Mutating a minibinder against dynein assembly factor with WD repeat domains 1

The target is dynein assembly factor with WD repeat domains 1.

Target sequence: MERGSATVRDNALSLSLIPDSIQGHTAEVLSLCFNTLGNQLVTGSFDHTVAIWDVSSGRRIHTLIGHMGEISNVQFNWDCSLVVTGSMDKACKLWESVSGKCVATLVGHKEEVLDVCFDLSGQLIATASADGTARVFSATTHQRLVTLQGHAGEISKICFSPQGSRVLTASSDKTARLWDAQSGVCLQVLEGHTDEIFSCVFNYEGDAIITGSKDNTCRIWH

Starting binder sequence: MRRERLKRHVERQFIKMAAQALEDIDRILRSSKSPEEYEKRAERILEIVEYVLETQKRLLERFS

Folding the sequences together gives this model.
């Protein structure tokens, strides 16, 4: 699998372009994501808004208003056409990058959404919640495709395998779980950590998993 | 319950964003075409990352 050809040109000086007064934007950034091209940055804020910035000029291109709570995570899709946002208001929203329009609101979680992501193809969205469930949605039809049920604690991180066939979740229940993205079946429970797992990733090839835990260890799983 | 959950999320984001920033830095800098472009990009990325981490640190202090 080839890495994208995108390069970061000018990840402009958002610090140097932030007004002398910080209070105008008023709220702390809880999440950020550079797009694949490196020319735009999306930020999710404590003030319930999402912003898209031009990196080279540092100008705010859009302010995405609609969430009713703090923005827990934000992500561009691979081709930079969409942004997915998750919020402490229990909803996820899908936005067009160029227009700044909200094109869908993804609902159903019973507690706060703590993480959101696209798969590499941009056809799937995964959402993770404090209610111990994750959900997979179609990015095009906006329909919920599966619900991933089994964790006994908050899910704080979710990601797809590089092929998009698997979902990986990390939970405060001290486990990570591997799921079939199509069927929603839990394929494996990764047990061993002695405290909350706050992060998990696949390696590039998708044949190994790395987890990071509040127990001050990282584990590699094959 | 909601305040405590938000606090835990902020703590997690602090760690995860530091790690993600390092990955983005590596990817961005390796695509540089000259030493001058490399240095400019590195400086700009560090400014952005420092700003974001500082805002998260202030937020964590509000929960302490």
């Amino acid at each position: 699998m080839e890495r994208g050809s995108a390069t970061v040109r000018d990840n402009a000086l958002s610090l140097s372009l932030i007004p002398d007064s910080i209070q105008g934007h008023t709220a702390e950034v809880l999440s950020l994501c550079f797009n694949t091209l490196g020319n735009q940055l999306v930020t999710g804020s404590f003030d319930h808004t999402v912003a898209i910035w031009d990196v080279s000029s540092g100008r705010r291109i859009h302010t995405l208003i609609g969430h009713m709570g703090e923005i827990s995570n934000v992500q561009f899709n691979w081709d930079c056409s969409l942004v997915v946002t998750g919020s402490m208001d229990k909803a996820c929203k899908l936005w067009e990058s160029v227009s700044g329009k909200c094109v869908a609101t993804l609902v159903g979680h019973k507690e706060e959404v703590l993480d959101v992501c696209f798969d590499l193809s941009g056809q799937l969205i995964a959402t993770a919640s404090a209610d111990g469930t994750a959900r997979v949605f179609s990015a095009t039809t906006h329909q919920r495709l599966v619900t991933l049920q089994g964790h006994a604690g908050e899910i704080s991180k979710i990601c797809f395998s590089p092929q998009g066939s698997r979902v990986l979740t990390a939970s405060s229940d001290k486990t990570a779980r591997l799921w079939d993205a199509q069927s929603g079946v839990c394929l494996q429970v990764l047990e061993g950590h002695t405290d909350e797992i706050f992060s998990c990733v696949f390696n590039y090839e998708g044949d190994a998993i790395i987890t990071g835990s509040k127990d001050n260890t990282c584990r590699i799983w094959h | 319950m909601r305040r405590e959950r938000l606090k835990r999320h902020v703590e997690r984001q602090f760690i995860k964003m530091a790690a993600q920033a390092l990955e983005d830095i590596d990817r961005i800098l390796r695509s540089s075409k000259s030493p001058e472009e490399y240095e400019k990009r590195a400086e700009r990325i560090l400014e952005i990352v420092e700003y974001v981490l500082e805002t998260q640190k202030r937020l964590l202090e509000r929960f302490s």

Every structure and binding outcome here comes from prediction, not measurement.

The binder bearing Leu6Met and Ser31Asp is predicted to perform like the starting design, which remains the incumbent, or best design so far. On helix 1, methionine fills the same spot as leucine, against target Phe46, Glu70 and Met88. Binder position 31 makes no lasting contact with either side chain.

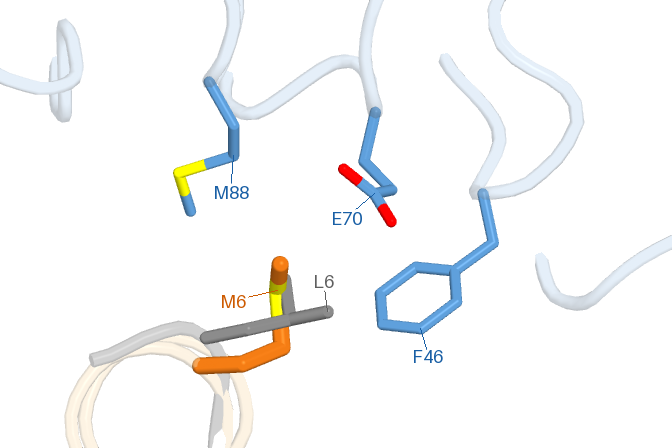
Leu6Met, with the old side chain in gray, the new one in orange, and target Phe46, Glu70 and Met88 in blue. These views use one predicted model apiece and draw its polar contacts as dashes; some don't hold up in repeat predictions, and the text doesn't count them.

With Arg2Lys and Ile48Val, modelled binding parallels the incumbent's, and neither mutation is kept. Binder Arg2 forms a salt bridge with target Glu70, whereas lysine only grazes target Glu112, so that bridge may be dispensable. On helix 2, isoleucine and valine at position 48 both lie at the fringe of the interface.

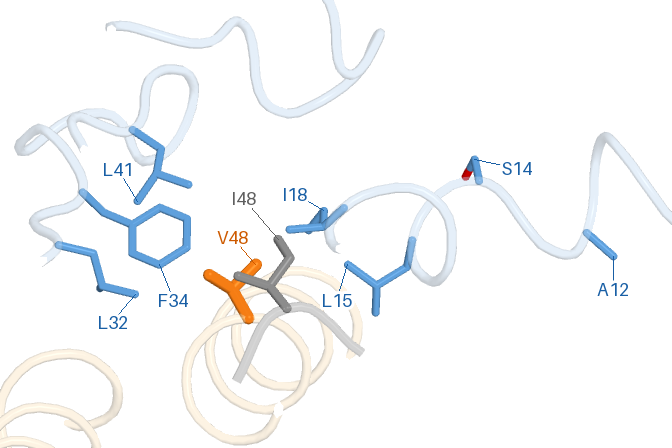
Ile48Val near target Leu32, Phe34 and Leu41.

The predicted outcome for Arg12Lys with Ile28Tyr, relative to the incumbent, is a loss. Binder Arg12 bridges target Glu154 and Glu196, while binder Ile28 has no stable contact. Lysine may span those acids less well than arginine's broad guanidinium group, but the mutant cannot be placed reliably, so the cause is uncertain.

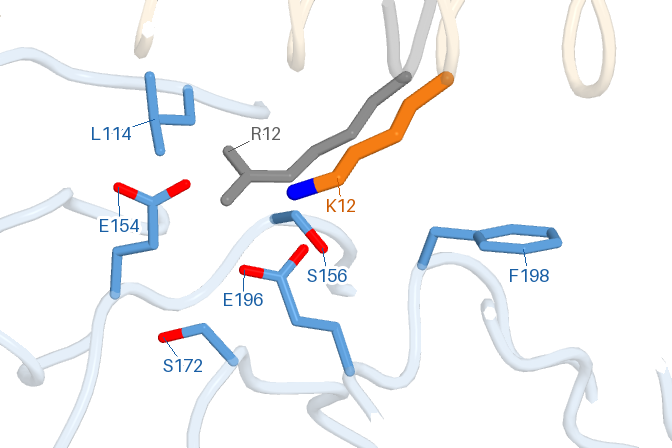
Arg12Lys near target Glu154, Ser156 and Glu196.

The binder bearing Ala19Glu and Gln56His is predicted to outperform the incumbent by far, and replaces it. Where alanine had no steady partner, Glu19 on helix 1 pairs with the positive charge of target Lys157 and hydrogen bonds to target Ser199. On helix 2, Gln56 bonded to the backbone of target Leu30; histidine bonds to that of target Val29 and rests against Leu30. The whole binder also shifts, so neither mutation can take sole credit.

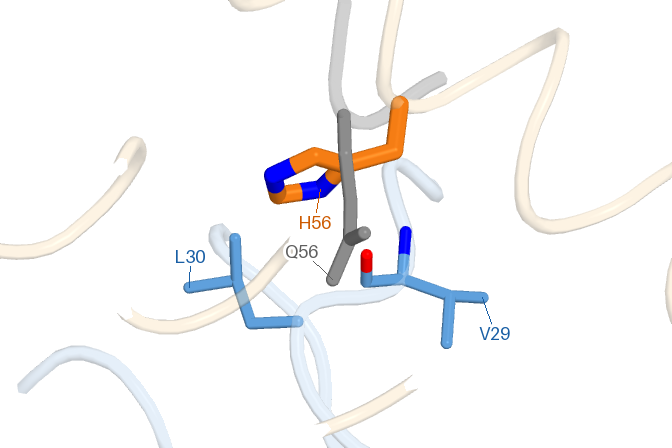
Gln56His beside target Val29 and Leu30.

With Arg44Ile and Tyr51Asn, computed binding falls short of the incumbent's. On helix 2, Arg44 hydrogen bonds to the backbone of target Val55 and Ser56, which an isoleucine side chain cannot do. Binder Tyr51 lies against target Asn11 and Leu13, while the smaller asparagine just brushes target Leu15. Either change could be responsible.

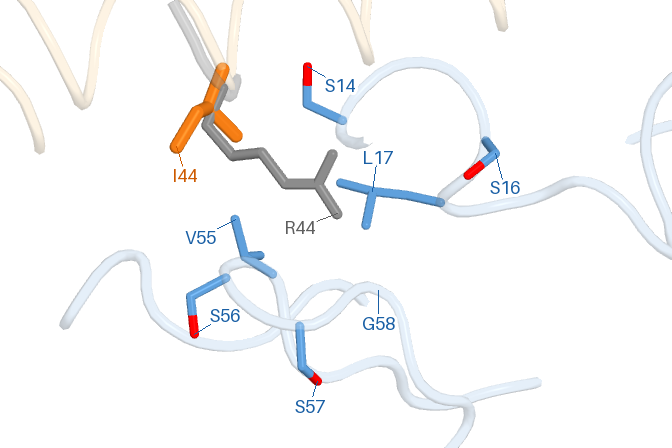
Arg44Ile near target Val55, Ser56 and Ser57.

For Ile28Gln with Glu43Trp, the expected outcome is a large loss against the incumbent. In the shifted pose, binder Ile28 nestles against target Phe34 and Gly38. Polar glutamine only skims target Leu37 and Gly38, suggesting that useful hydrophobic packing is gone. Binder position 43 goes from no regular contact to a faint one with target Arg3.

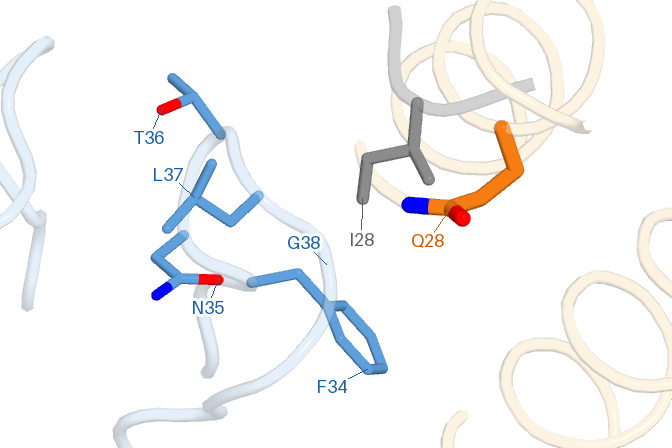
Ile28Gln near target Phe34, Leu37 and Gly38.

The mutant bearing Arg12Tyr and Arg41Phe is predicted to underperform the incumbent by a wide margin. Tyrosine hydrogen bonds to target Glu196 and leans on target Phe198, but, being neutral, cannot replace arginine's salt bridges to target Glu154 and Glu196. That seems the likelier cause, since binder position 41 meets the target only lightly before and after.

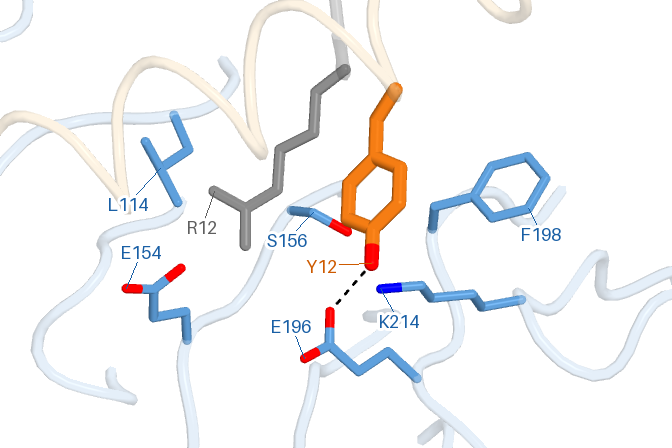
Arg12Tyr among target Glu154, Glu196 and Phe198.

With Ala21Glu and Arg41Lys, modelled binding trails the incumbent's by far. Binder Ala21 hardly reaches target Leu32, whereas glutamate presses against it, and putting a charge beside that hydrophobic side chain is plausibly costly. Binder Gln20 also loses its contact with that leucine. At binder position 41, lysine gives up a glancing contact with target Leu37.

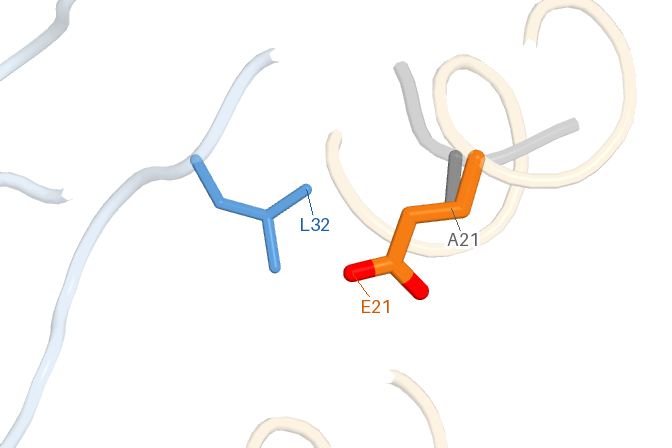
Ala21Glu beside target Leu32.

The computed outcome for Arg5Asp with Ala21Tyr is a large loss against the incumbent. Binder Arg5 forms a salt bridge with target Glu112, which aspartate would be expected to repel, and tyrosine may crowd target Leu32. Both ideas are tentative, because this mutant has no trustworthy pose.

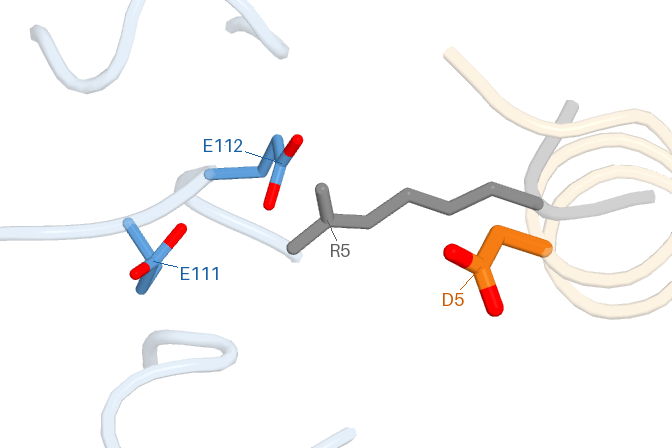
Arg5Asp near target Glu111 and Glu112.

The binder bearing His9Leu, Arg44Thr and Ile48Ala is predicted to fall far below the incumbent. On helix 1, leucine keeps histidine's contacts with target Ser72 and Met88. Helix 2 changes more: threonine still touches target Val55 but loses arginine's backbone hydrogen bonds, and alanine surrenders most of isoleucine's packing against target Phe34 and Val55. These helix 2 losses are the more likely explanation.

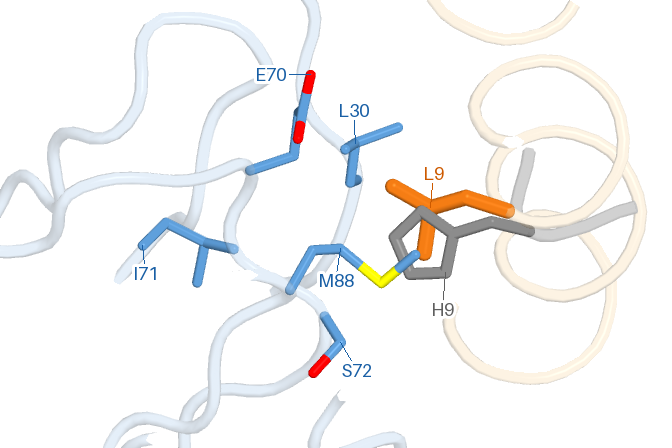
His9Leu near target Ser72 and Met88.

With Arg5Lys, His9Leu and Ile15Val, predicted binding surpasses the incumbent's, and all three mutations carry forward. Lysine forms salt bridges with target Glu111 and Glu112, where arginine reached only Glu112. Leucine again sits against target Ser72 and Met88, and valine retains isoleucine's contact with target Phe198. Better charge pairing may explain the gain, though no mutation is isolated. The result also suggests that His9Leu was not the previous mutant's main problem.

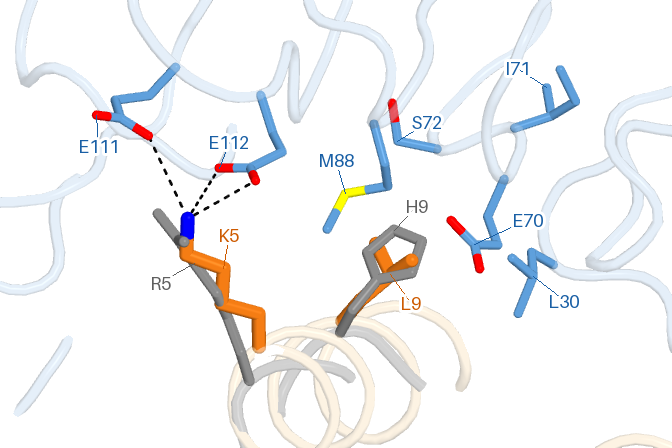
His9Leu and Arg5Lys with target Ser72, Met88, Glu111 and Glu112.

For Asp26Glu, Ser31Ala and Ile48Phe, the modelled outcome is a loss against the new incumbent. Binder positions 26 and 31 have no persistent contact before or after. Binder Ile48 fits against target Leu17 and Phe34, whereas the bulkier phenylalanine turns to target Ile22, Leu41, Val55 and Gly58. Binder Tyr51 also loses target Ile18, so the ring may disturb nearby packing.

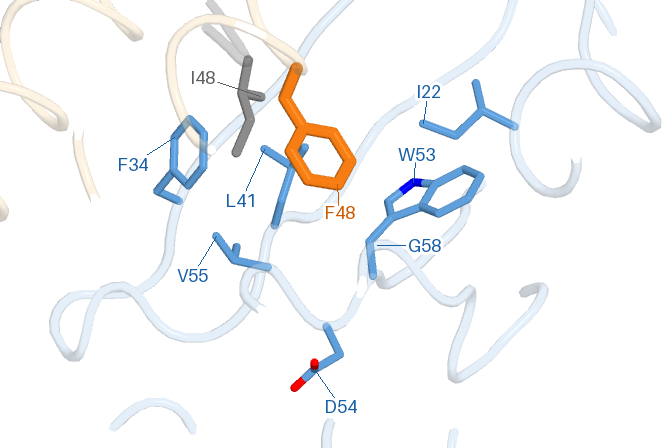
Ile48Phe among target Ile22, Phe34, Leu41 and Val55.

The binder bearing Tyr51Met and Thr55Asp is expected to perform like the incumbent, which stays. Methionine exchanges tyrosine's contacts with target Ile18 and Ile22 for one with target Ser14. Aspartate, like threonine, scarcely meets target Glu28, perhaps too loosely for the like charges to matter much.

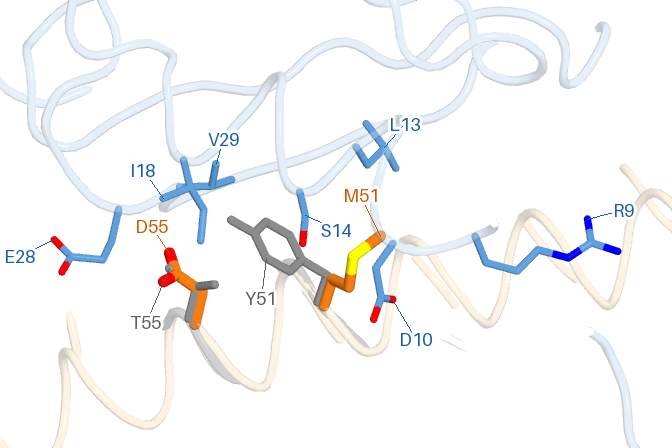
Tyr51Met and Thr55Asp near target Ser14, Ile18 and Glu28.

With Ile28Val, Ile48Phe and Tyr51Met, computed binding is far weaker than the incumbent's. The shorter valine keeps target Gly38 but loses target Phe34. Phenylalanine also leaves Phe34, for a patch including target Leu41 and Trp53, while methionine keeps target Ile18 but not Ile22. Withdrawing both isoleucines from Phe34 may explain the size of the drop.

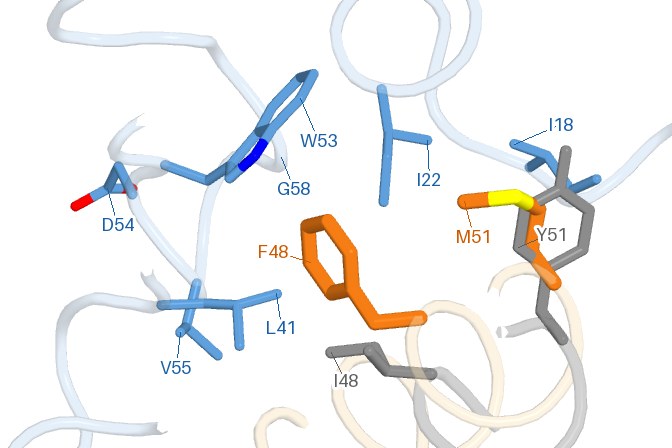
Ile48Phe and Tyr51Met with target Ile18, Ile22, Leu41 and Trp53.

The predicted outcome for Arg44Thr, Ile48Phe and Thr55Asp is a loss against the incumbent. Threonine drops arginine's hydrogen bond to the backbone of target Val55, phenylalanine trades target Leu17 and Phe34 for Ile22 and Leu41, and aspartate brings its negative charge close to target Glu28. Any of these could contribute.

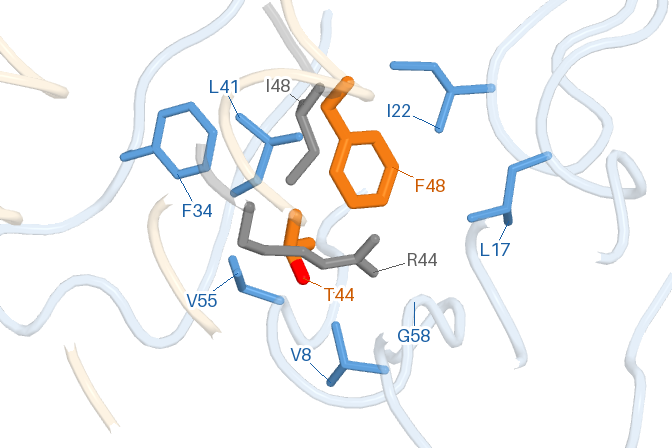
Ile48Phe and Arg44Thr near target Ile22, Leu41 and Val55.

The binder bearing Ile48Phe and Thr55Asp is predicted to underperform the incumbent. Here phenylalanine keeps target Phe34 and adds Leu41 and Val55 but loses Leu17, while aspartate settles against target Glu28. Every mutant containing Ile48Phe fares worse, which suggests that the ring fits less well than isoleucine, although it is never tested alone.

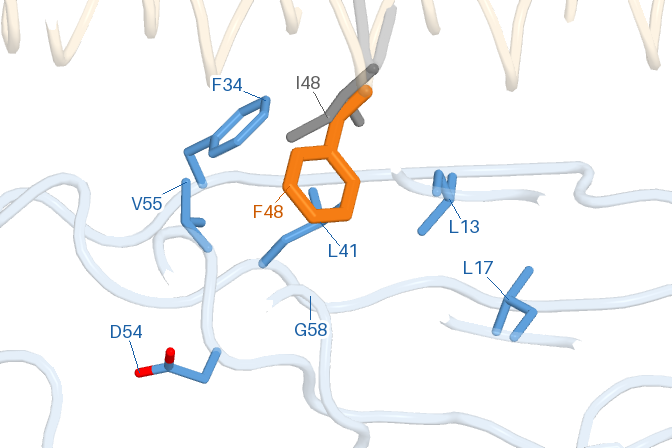
Ile48Phe among target Leu17, Phe34, Leu41 and Val55.

The best design carries Arg5Lys, His9Leu, Ile15Val, Ala19Glu and Gln56His. It is predicted to bind far better than the start, with a confidently modelled interface.

Final binder sequence: MRREKLKRLVERQFVKMAEQALEDIDRILRSSKSPEEYEKRAERILEIVEYVLETHKRLLERFS

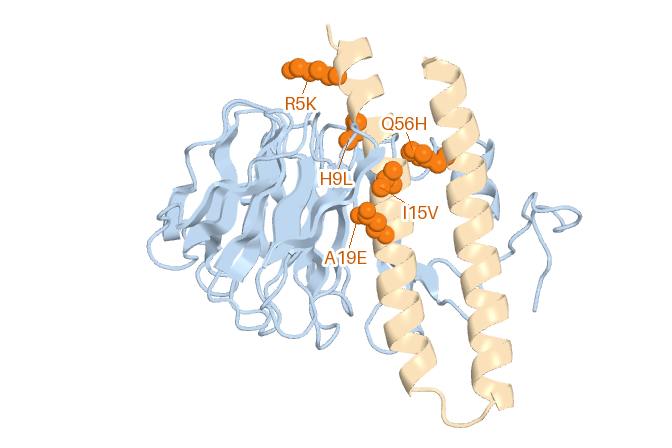
The final complex, with the target in pale blue, the binder in pale orange and the mutated side chains as orange spheres.

Taken together, the predictions favor positive side chains along helix 1 facing the target's acids: binder Lys5 at Glu111 and Glu112, Arg8 at Glu154, Arg12 at Glu154 and Glu196, and Lys16 at Asp115. They also favor binder Glu19 and His56, which arrive together in the largest gain and hydrogen bond to target Ser199 and the Val29 backbone, respectively. Binder position 44 appears to want a long hydrogen bond donor such as arginine, reaching the backbone of target Val55.

The favored packing is largely hydrophobic. Binder Ile28, Ile45, Ile48 and Val49 gather around target Phe34, binder Met17 and Val52 cover target Val29 and Leu32, and binder Leu6, Leu59 and Phe63 meet target Phe46.

Because the mutations come in groups, what to avoid is an inference. On the binder, the predictions argue against an acid at position 5, replacing Arg12 or Arg44, a charged or bulky residue at 21, a polar or shorter one at 28, and either alanine or phenylalanine at 48.